Editing a helical minibinder against a plant EF-hand protein

The starting design is an 88-residue minibinder of four helices, set against an EF-hand domain-containing protein from Pentapetalae. Every structure and binding outcome here is a computer prediction, not a laboratory measurement.

The target sequence: MADEQAELNRIFKRFDLNGDGKISAAELGDCLKTLGSVTAEEVKRMMAEIDTDGDGSISYQEFLDFAKANSGLMKDVAKIF

The starting binder: PSVKELEKELDKLLKKAKKIFNLSDEIFNLLKEAFFEVFRKKAEKLKKKGKEEEVEKVLRRYIDYLKFHLVAFDFFEDLIEKAEKKLQ

Co-folded model of the target and the binder:
């Protein structure tokens, strides 16, 4: 549990390029390019999914809520091993 | 058919992870099988709860969450170690 929050904090900080405590659509897109091409439409979809207050940025709390809703993915995969 | 598209996207993302972490074919195949099993089981659980209409959205969220982990390089090292132990 403590390890998970430290991991989530590192992930969030990797995307928060200007250090303002939020992830902008531009920062999200720039970081996702490390995985290959990314479209503006993909970035917009991901922003809409996570940015629950609709201010155009992902706050740390919004990211935590998203991560908690999906934490089962990584835990379930790890259990197979 | 939308689940099949999500499975294709997962396969593409895991192939990217294979290159990022320089995974052997054996480790890659173990991880791929594990992720696909988890996706399939999640879809089955949602259908059993009468939430079949949510399957695509939930699996899409899993893929998005995996993308965050790959960009940060945080999760796969532990998972790779577990897969290596399985192969012994």
């Amino acid at each position: 549990m403590a390890d998970e929050q430290a991991e989530l904090n590192r992930i969030f900080k990797r995307f928060d390029l200007n250090g303002d405590g939020k992830i902008s659509a531009a920062e999200l897109g720039d970081c996702l390019k490390t995985l290959g091409s990314v479209t503006a439409e993909e970035v917009k979809r991901m922003m809409a999914e996570i940015d629950t207050d609709g201010d155009g940025s992902i706050s740390y709390q919004e990211f935590l809520d998203f991560a908690k809703a999906n934490s089962g993915l990584m835990k379930d995969v790890a259990k197979i091993f | 058919p939308s689940v099949k598209e999500l499975e294709k996207e997962l396969d593409k993302l895991l192939k990217k992870a294979k290159k990022i972490f320089n995974l052997s074919d054996e480790i890659f195949n173990l991880l791929k099988e594990a992720f696909f099993e988890v996706f399939r089981k999640k879809a089955e659980k949602l259908k059993k709860k009468g939430k079949e209409e949510e399957v695509e959205k939930v699996l899409r969220r899993y893929i998005d969450y995996l993308k965050f982990h790959l960009v940060a390089f945080d999760f796969f090292e532990d998972l790779i170690e577990k897969a290596e132990k399985k192969l012994q």

The binder's third helix lies in a hydrophobic groove lined by target Ile11, Phe15, Leu35, Phe63 and Phe66. Its second and fourth helices flank the target's C-terminal stretch, from Leu73 to Phe81. Each mutant is made from the baseline, the best design so far. Residues belong to the binder unless marked as the target's.

The first mutant has arginine in place of Leu30 and lysine in place of Arg61; predicted binding is preserved. Arg30 still rests on target Phe81. In the third helix, Lys61 keeps target Phe66 but loses the salt bridge to target Glu49, which therefore seems dispensable. The baseline stays.

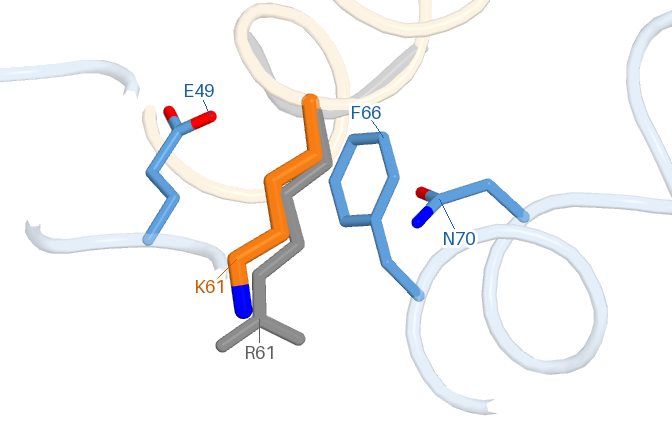
Lysine in place of Arg61 near target Glu49, Phe66 and Asn70, with the old side chain gray, the new one orange and target residues blue. Only one of the repeated predictions is pictured each time, with dashes for its possible hydrogen bonds; a bond that most other predictions lack is treated as absent in the text.

The short version for glutamine in place of Tyr62, methionine in place of Phe68 and asparagine in place of His69: better predicted binding. Gln62 keeps its neighbors and adds a hydrogen bond to the backbone of target Leu73. Flexible Met68 touches less of the groove than the ring did, retaining target Phe15 and Phe63, while Asn69 keeps target Met74 but leaves target Ile11. Lys42 also gains a salt bridge to target Asp76. No single edit can take the credit, and all three enter the baseline.

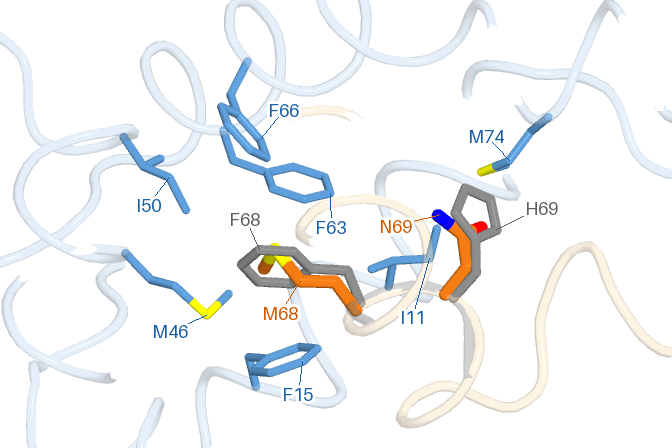
Methionine in place of Phe68 and asparagine in place of His69, with target Ile11, Phe15, Phe63 and Met74.

In terms of binding, tyrosine in place of Phe21 and glutamate in place of Lys51 are predicted to leave the binder on par with the baseline. Neither position, in the first and third helices respectively, steadily touches the target before or after.

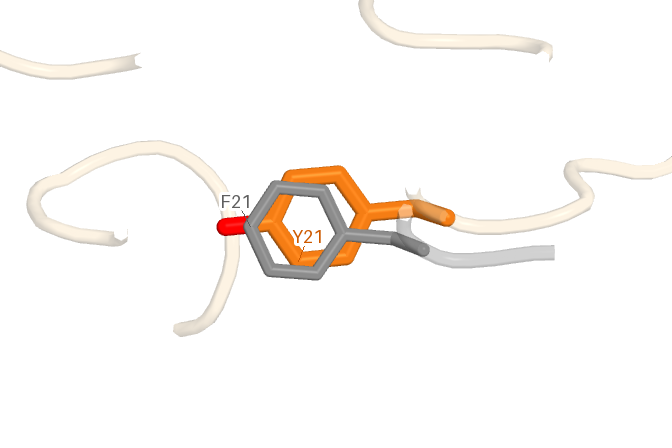
Tyrosine in place of Phe21, with no target residue close enough to draw.

Another mutant has alanine in place of Val38, asparagine in place of Phe39 and glutamine in place of Met68; predicted binding is sharply diminished. No reliable pose emerges. Val38 sat against target Leu73, Asp76 and Val77, while Phe39 only grazed that leucine. A polar amide in Met68's oily pocket is a plausible culprit, though the edits cannot be separated.

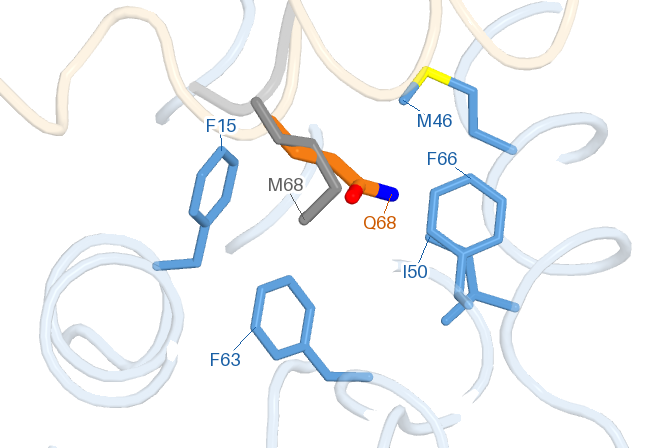
Glutamine in place of Met68, laid onto the baseline's pose among target Phe15, Met46, Ile50, Phe63 and Phe66.

The short version for histidine in place of Gln62, leucine in place of Asp74 and valine in place of Phe75: worse predicted binding. His62 trades the backbone hydrogen bond for one to target Asn70. Early in the fourth helix, Leu74 gives up a salt bridge to target Arg10, and Val75 touches target Glu7 instead of target Met74. Any of these might contribute.

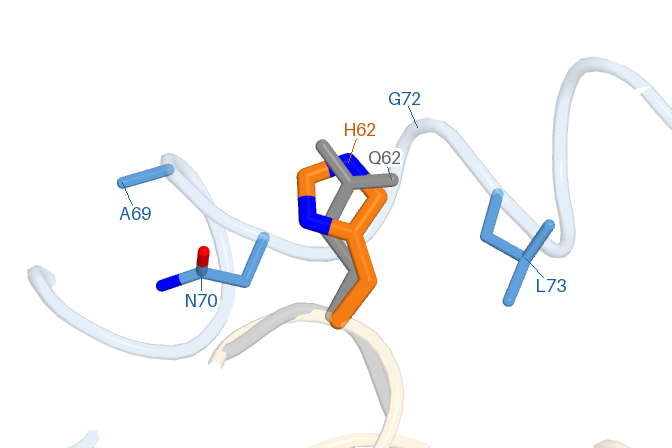
Histidine in place of Gln62, beside target Asn70, Gly72 and Leu73.

With methionine in place of Leu30, serine in place of Leu79 and leucine in place of Ala83, the binder is predicted to be inferior to the baseline. All three positions surround target Phe81. Leu83 keeps that contact, but Met30 only brushes the ring, and small, polar Ser79 loses target Val77. Thinner hydrophobic cover may be the cost.

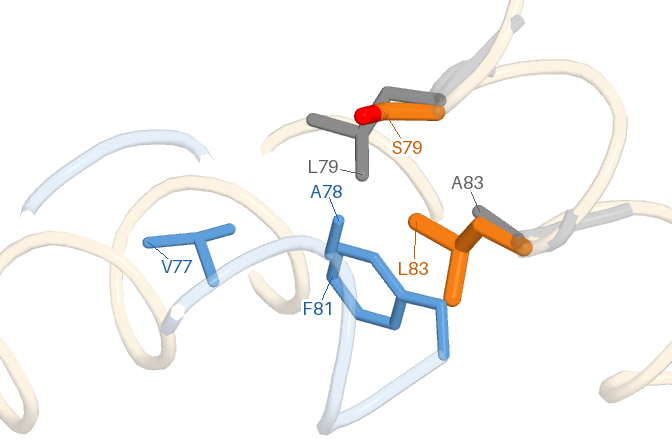
Serine in place of Leu79 and leucine in place of Ala83, near target Val77, Ala78 and Phe81.

The next mutant has lysine in place of Leu66 and phenylalanine in place of Lys82; predicted binding falls steeply. Leu66 lay against target Met74, and Lys82 against target Phe81. Burying a charge beside methionine could be expensive, but without a dependable pose this remains a guess.

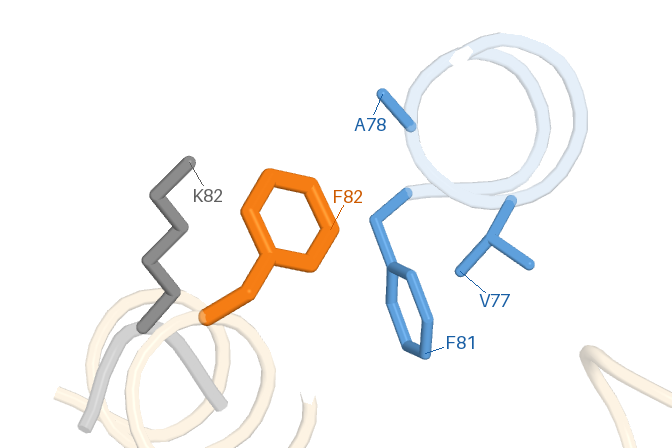
Phenylalanine in place of Lys82, with target Val77, Ala78 and Phe81.

The short version for alanine in place of Val38, glycine in place of Asp74 and arginine in place of Lys82: no real change in predicted binding. Ala38 hardly reaches its old partners and Gly74 loses the salt bridge, while Arg82 adds a hydrogen bond to the backbone of target Ala78. Either the losses are cheap or the gains offset them. Alanine at 38 seems unlikely to explain the earlier collapse alone.

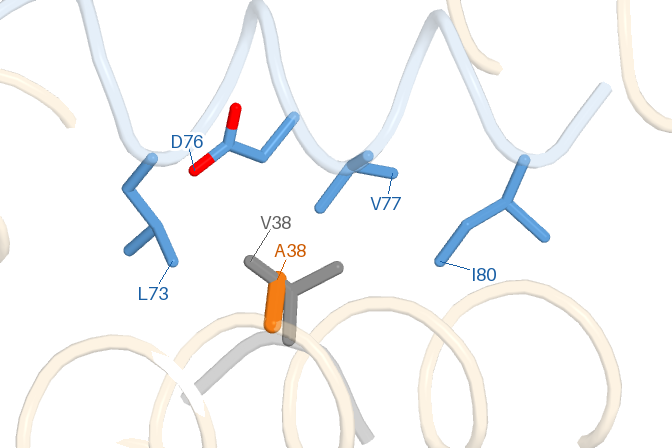
Alanine in place of Val38, facing target Leu73, Asp76, Val77 and Ile80.

Threonine in place of Leu13, glutamine in place of Lys16 and arginine in place of Lys42 are predicted to bind the target less well than the baseline. In the first helix, Thr13 loses a faint touch on target Leu35, while Gln16 adds a hydrogen bond to that residue's backbone. Arg42 keeps the salt bridge and bonds to the backbone of target Gly72. Gln62 loses its backbone bond, however, so the new bonds may come at the expense of the existing fit.

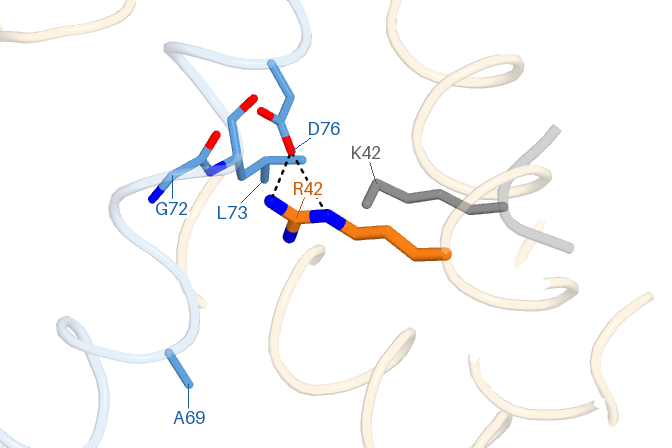
Arginine in place of Lys42, near target Gly72, Leu73 and Asp76.

This mutant has threonine in place of Arg61 and serine in place of Tyr65; predicted binding is greatly diminished. The tyrosine spanned target Phe63, Phe66, Ala67, Asn70, Ser71 and Met74. Serine makes backbone hydrogen bonds but packs only against target Asn70, and Thr61 leaves target Glu49 and Phe66. Losing so much packing probably outweighs the polar gains.

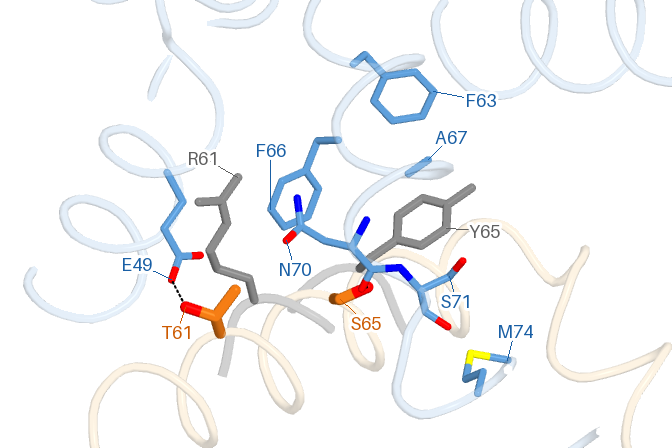
Serine in place of Tyr65 and threonine in place of Arg61, with target Glu49, Phe63, Phe66, Asn70 and Met74.

The short version for tyrosine in place of Lys42 and valine in place of Ala72: similar predicted binding. Tyr42 replaces the salt bridge with hydrogen bonds to target Asp76 and the nearby backbone, so a charge seems optional here. Val72 meets target Ile11 and Arg14, as alanine did.

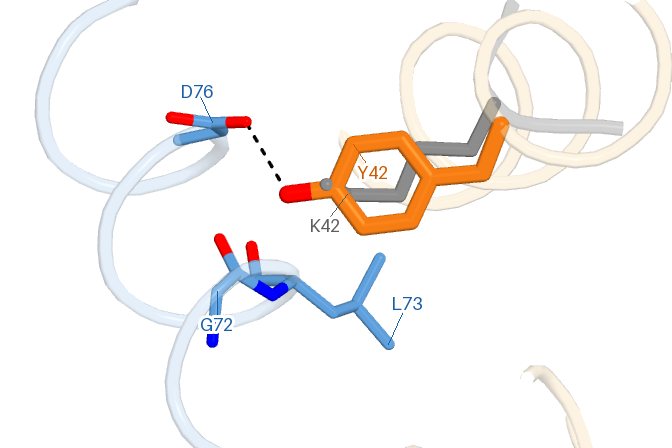
Tyrosine in place of Lys42, against target Gly72, Leu73 and Asp76.

For predicted binding, tyrosine in place of Lys16, isoleucine in place of Leu30 and isoleucine in place of Val38 leave the binder level with the baseline. Tyr16 stays on target Leu35, and Ile30 on target Phe81. The longer Ile38 reaches target Ile80 as Ala34 loses it, perhaps an even exchange.

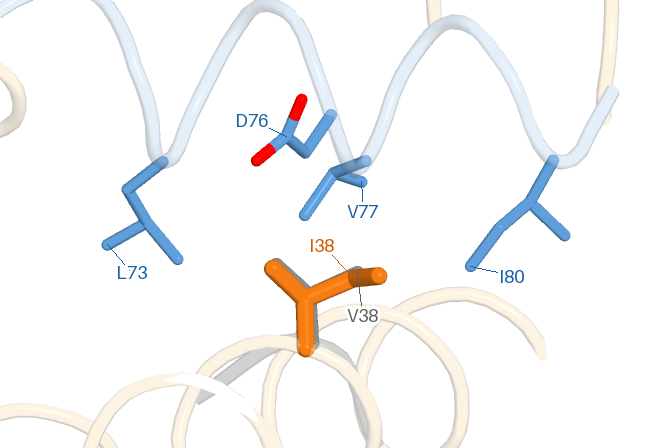
Isoleucine in place of Val38, with target Leu73, Asp76, Val77 and Ile80.

A further mutant has histidine in place of Arg60 and phenylalanine in place of Leu79; predicted binding is diminished. In the third helix, His60 swaps a like-charge encounter with target Arg45 for a hydrogen bond, which looks helpful. Phe79 keeps leucine's partners, but Leu30 and Leu31 lose target Phe81, and Lys86 loses its bond to the backbone of target Ile80. The larger ring may displace the target's tail.

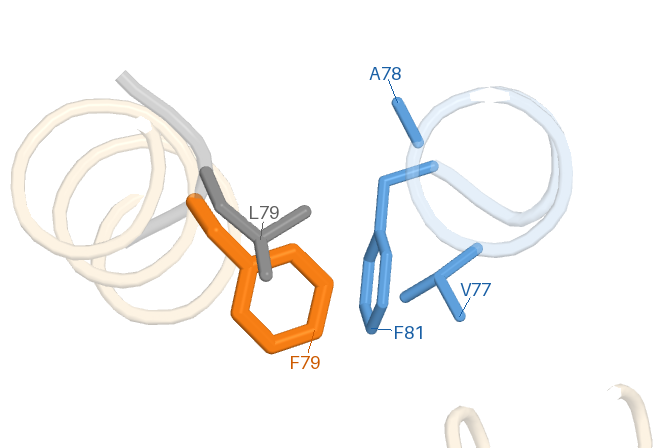
Phenylalanine in place of Leu79, beside target Val77, Ala78 and Phe81.

The short version for isoleucine in place of Arg61 and proline in place of Leu79: much worse predicted binding. Ile61 keeps arginine's contacts, while Pro79 shifts from target Phe81 toward target Met74. Proline lacks the backbone hydrogen a helix needs, so it may distort the fourth helix.

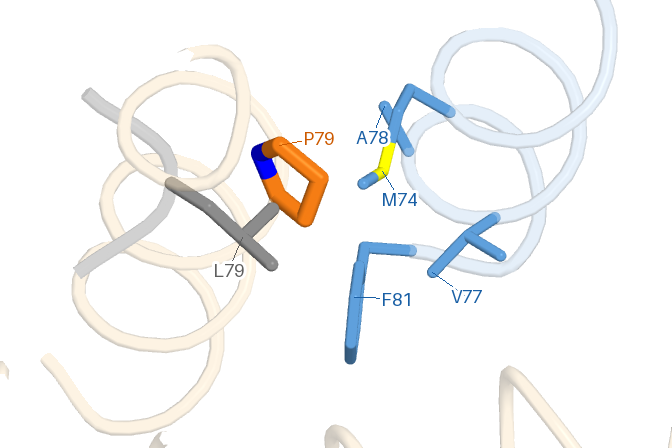
Proline in place of Leu79, near target Met74, Val77, Ala78 and Phe81.

Tyrosine in place of Phe39 and isoleucine in place of Asp64 put the binder on par with the baseline in predicted binding. Tyr39 still only skims target Leu73. In the third helix, Ile64 gives up a salt bridge to target Arg45 but removes a like-charge pairing with target Glu49 and adds packing on target Phe66. Arg60 and Arg61 now pair with that glutamate, and the changes apparently balance.

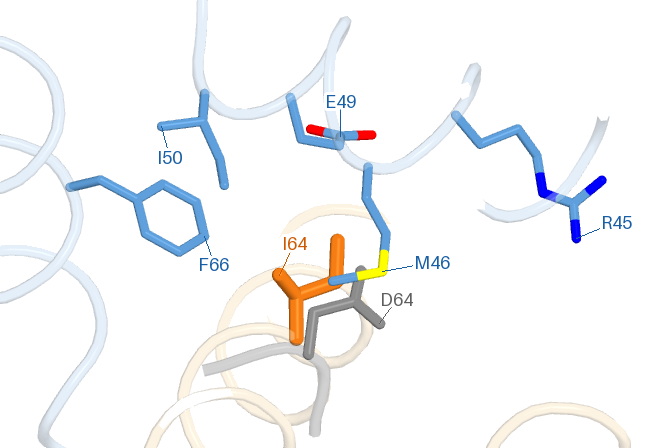
Isoleucine in place of Asp64, among target Arg45, Met46, Glu49 and Phe66.

The next mutant has leucine in place of Phe39 and glycine in place of Phe73; predicted binding is enhanced. Leu39 remains marginal to target Leu73. Position 73, in the loop between the third and fourth helices, goes from no steady contact to grazing target Glu7 and Ile11. Asn69 and the backbone of Asp74 now hydrogen bond to that glutamate. Glycine may let the turn settle closer, though its effect is not isolated. Both edits join the baseline.

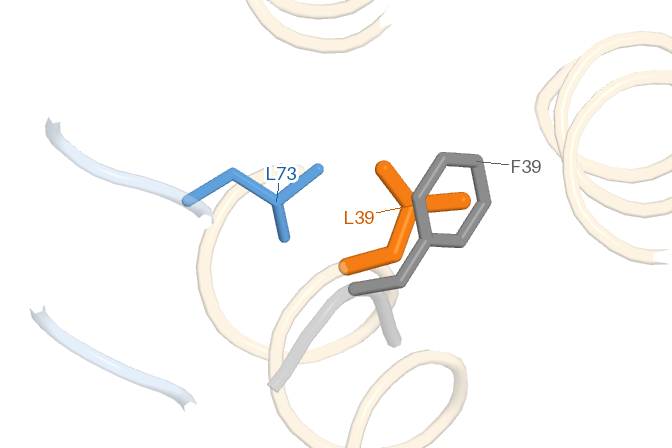
Leucine in place of Phe39, near target Leu73.

The short version for leucine in place of both Val71 and Ala72: far worse predicted binding. At the end of the third helix, Leu71 keeps target Leu32 and Leu35 but loses target Phe15 and Cys31. Leu72 reaches that phenylalanine instead, and Asn69 loses its bond to target Glu7. The added bulk probably stops the helix from seating properly.

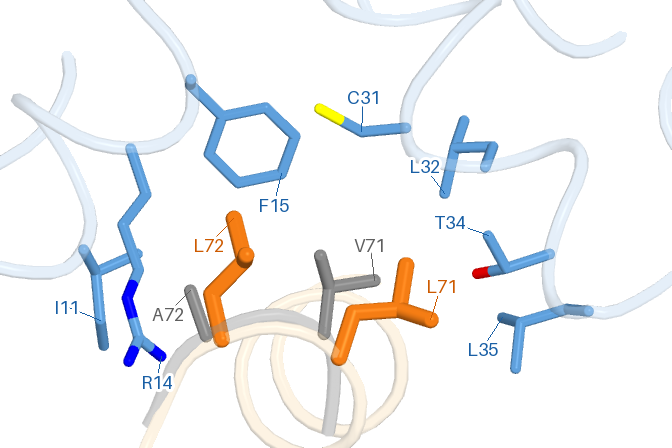
Leucine in place of Val71 and Ala72, with target Ile11, Arg14, Phe15, Cys31 and Leu35.

In predicted binding, glutamine in place of Lys16, arginine in place of Lys42 and isoleucine in place of Asp64 make the binder inferior to the baseline. Gln16 stays on target Leu35, Arg42 keeps its salt bridge, and Ile64 repeats its earlier trade. The contacts offer no clear explanation, although the Gln16 and Arg42 pair also appeared in an earlier setback.

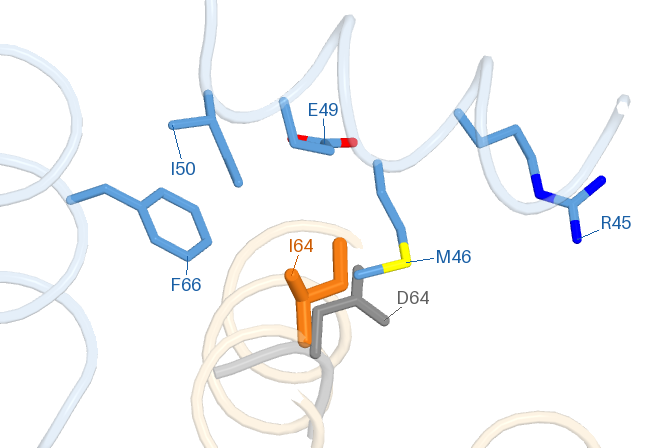
Isoleucine in place of Asp64, beside target Arg45, Met46, Glu49 and Phe66.

Another mutant has tryptophan in place of Gln62 and asparagine in place of Gly73; predicted binding is diminished. Trp62 reaches target Val77 but drops the bond to the backbone of target Leu73, and Lys42 loses its salt bridge. Asn73 makes no steady contact. The large ring may crowd its surroundings, or the turn may miss its glycine.

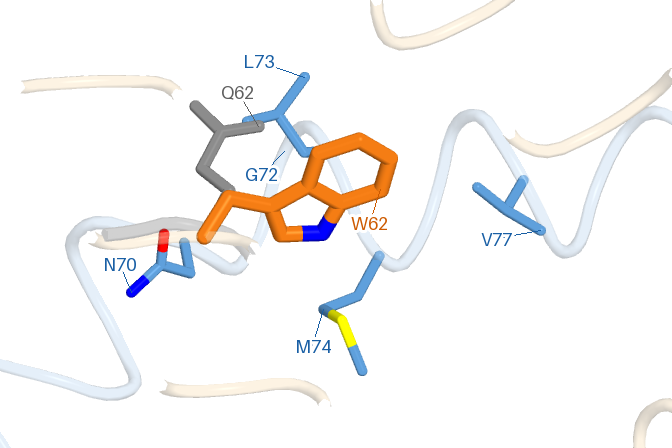
Tryptophan in place of Gln62, with target Asn70, Leu73, Met74 and Val77.

The best design carries Leu39, Gln62, Met68, Asn69 and Gly73. It is predicted to bind far better than the start, with a confidently modelled interface.

Its sequence: PSVKELEKELDKLLKKAKKIFNLSDEIFNLLKEAFFEVLRKKAEKLKKKGKEEEVEKVLRRQIDYLKMNLVAGDFFEDLIEKAEKKLQ

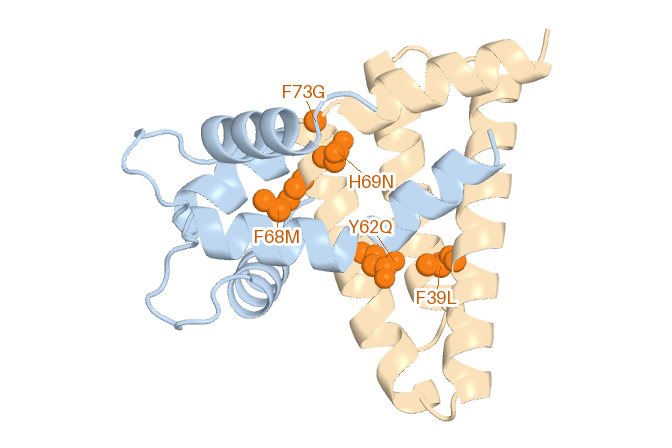
The whole final complex, with the target pale blue, the binder pale orange and side chains that differ from the start as orange spheres.

For this target, the predictions favor a third helix with well-sized side chains in the groove: a broad aromatic at 65, leucine at 66, methionine at 68, valine at 71 and something small at 72. Around it, they favor glutamine at 62 for the backbone of target Leu73, and asparagine at 69 with glycine at 73 near target Glu7. The target's tail suits hydrophobic cover from positions 31, 35 and 38, and especially leucine at 79, while lysine or tyrosine at 42 serves target Asp76.

Individual salt bridges seem negotiable, and extra hydrogen bonds guarantee nothing. With the caution that edits always came in groups, the predictions argue against polar or charged residues at 66 and 68, shrinking 65, leucines at both 71 and 72, rings at 62, glutamine at 16 paired with arginine at 42, and serine, phenylalanine or proline at 79.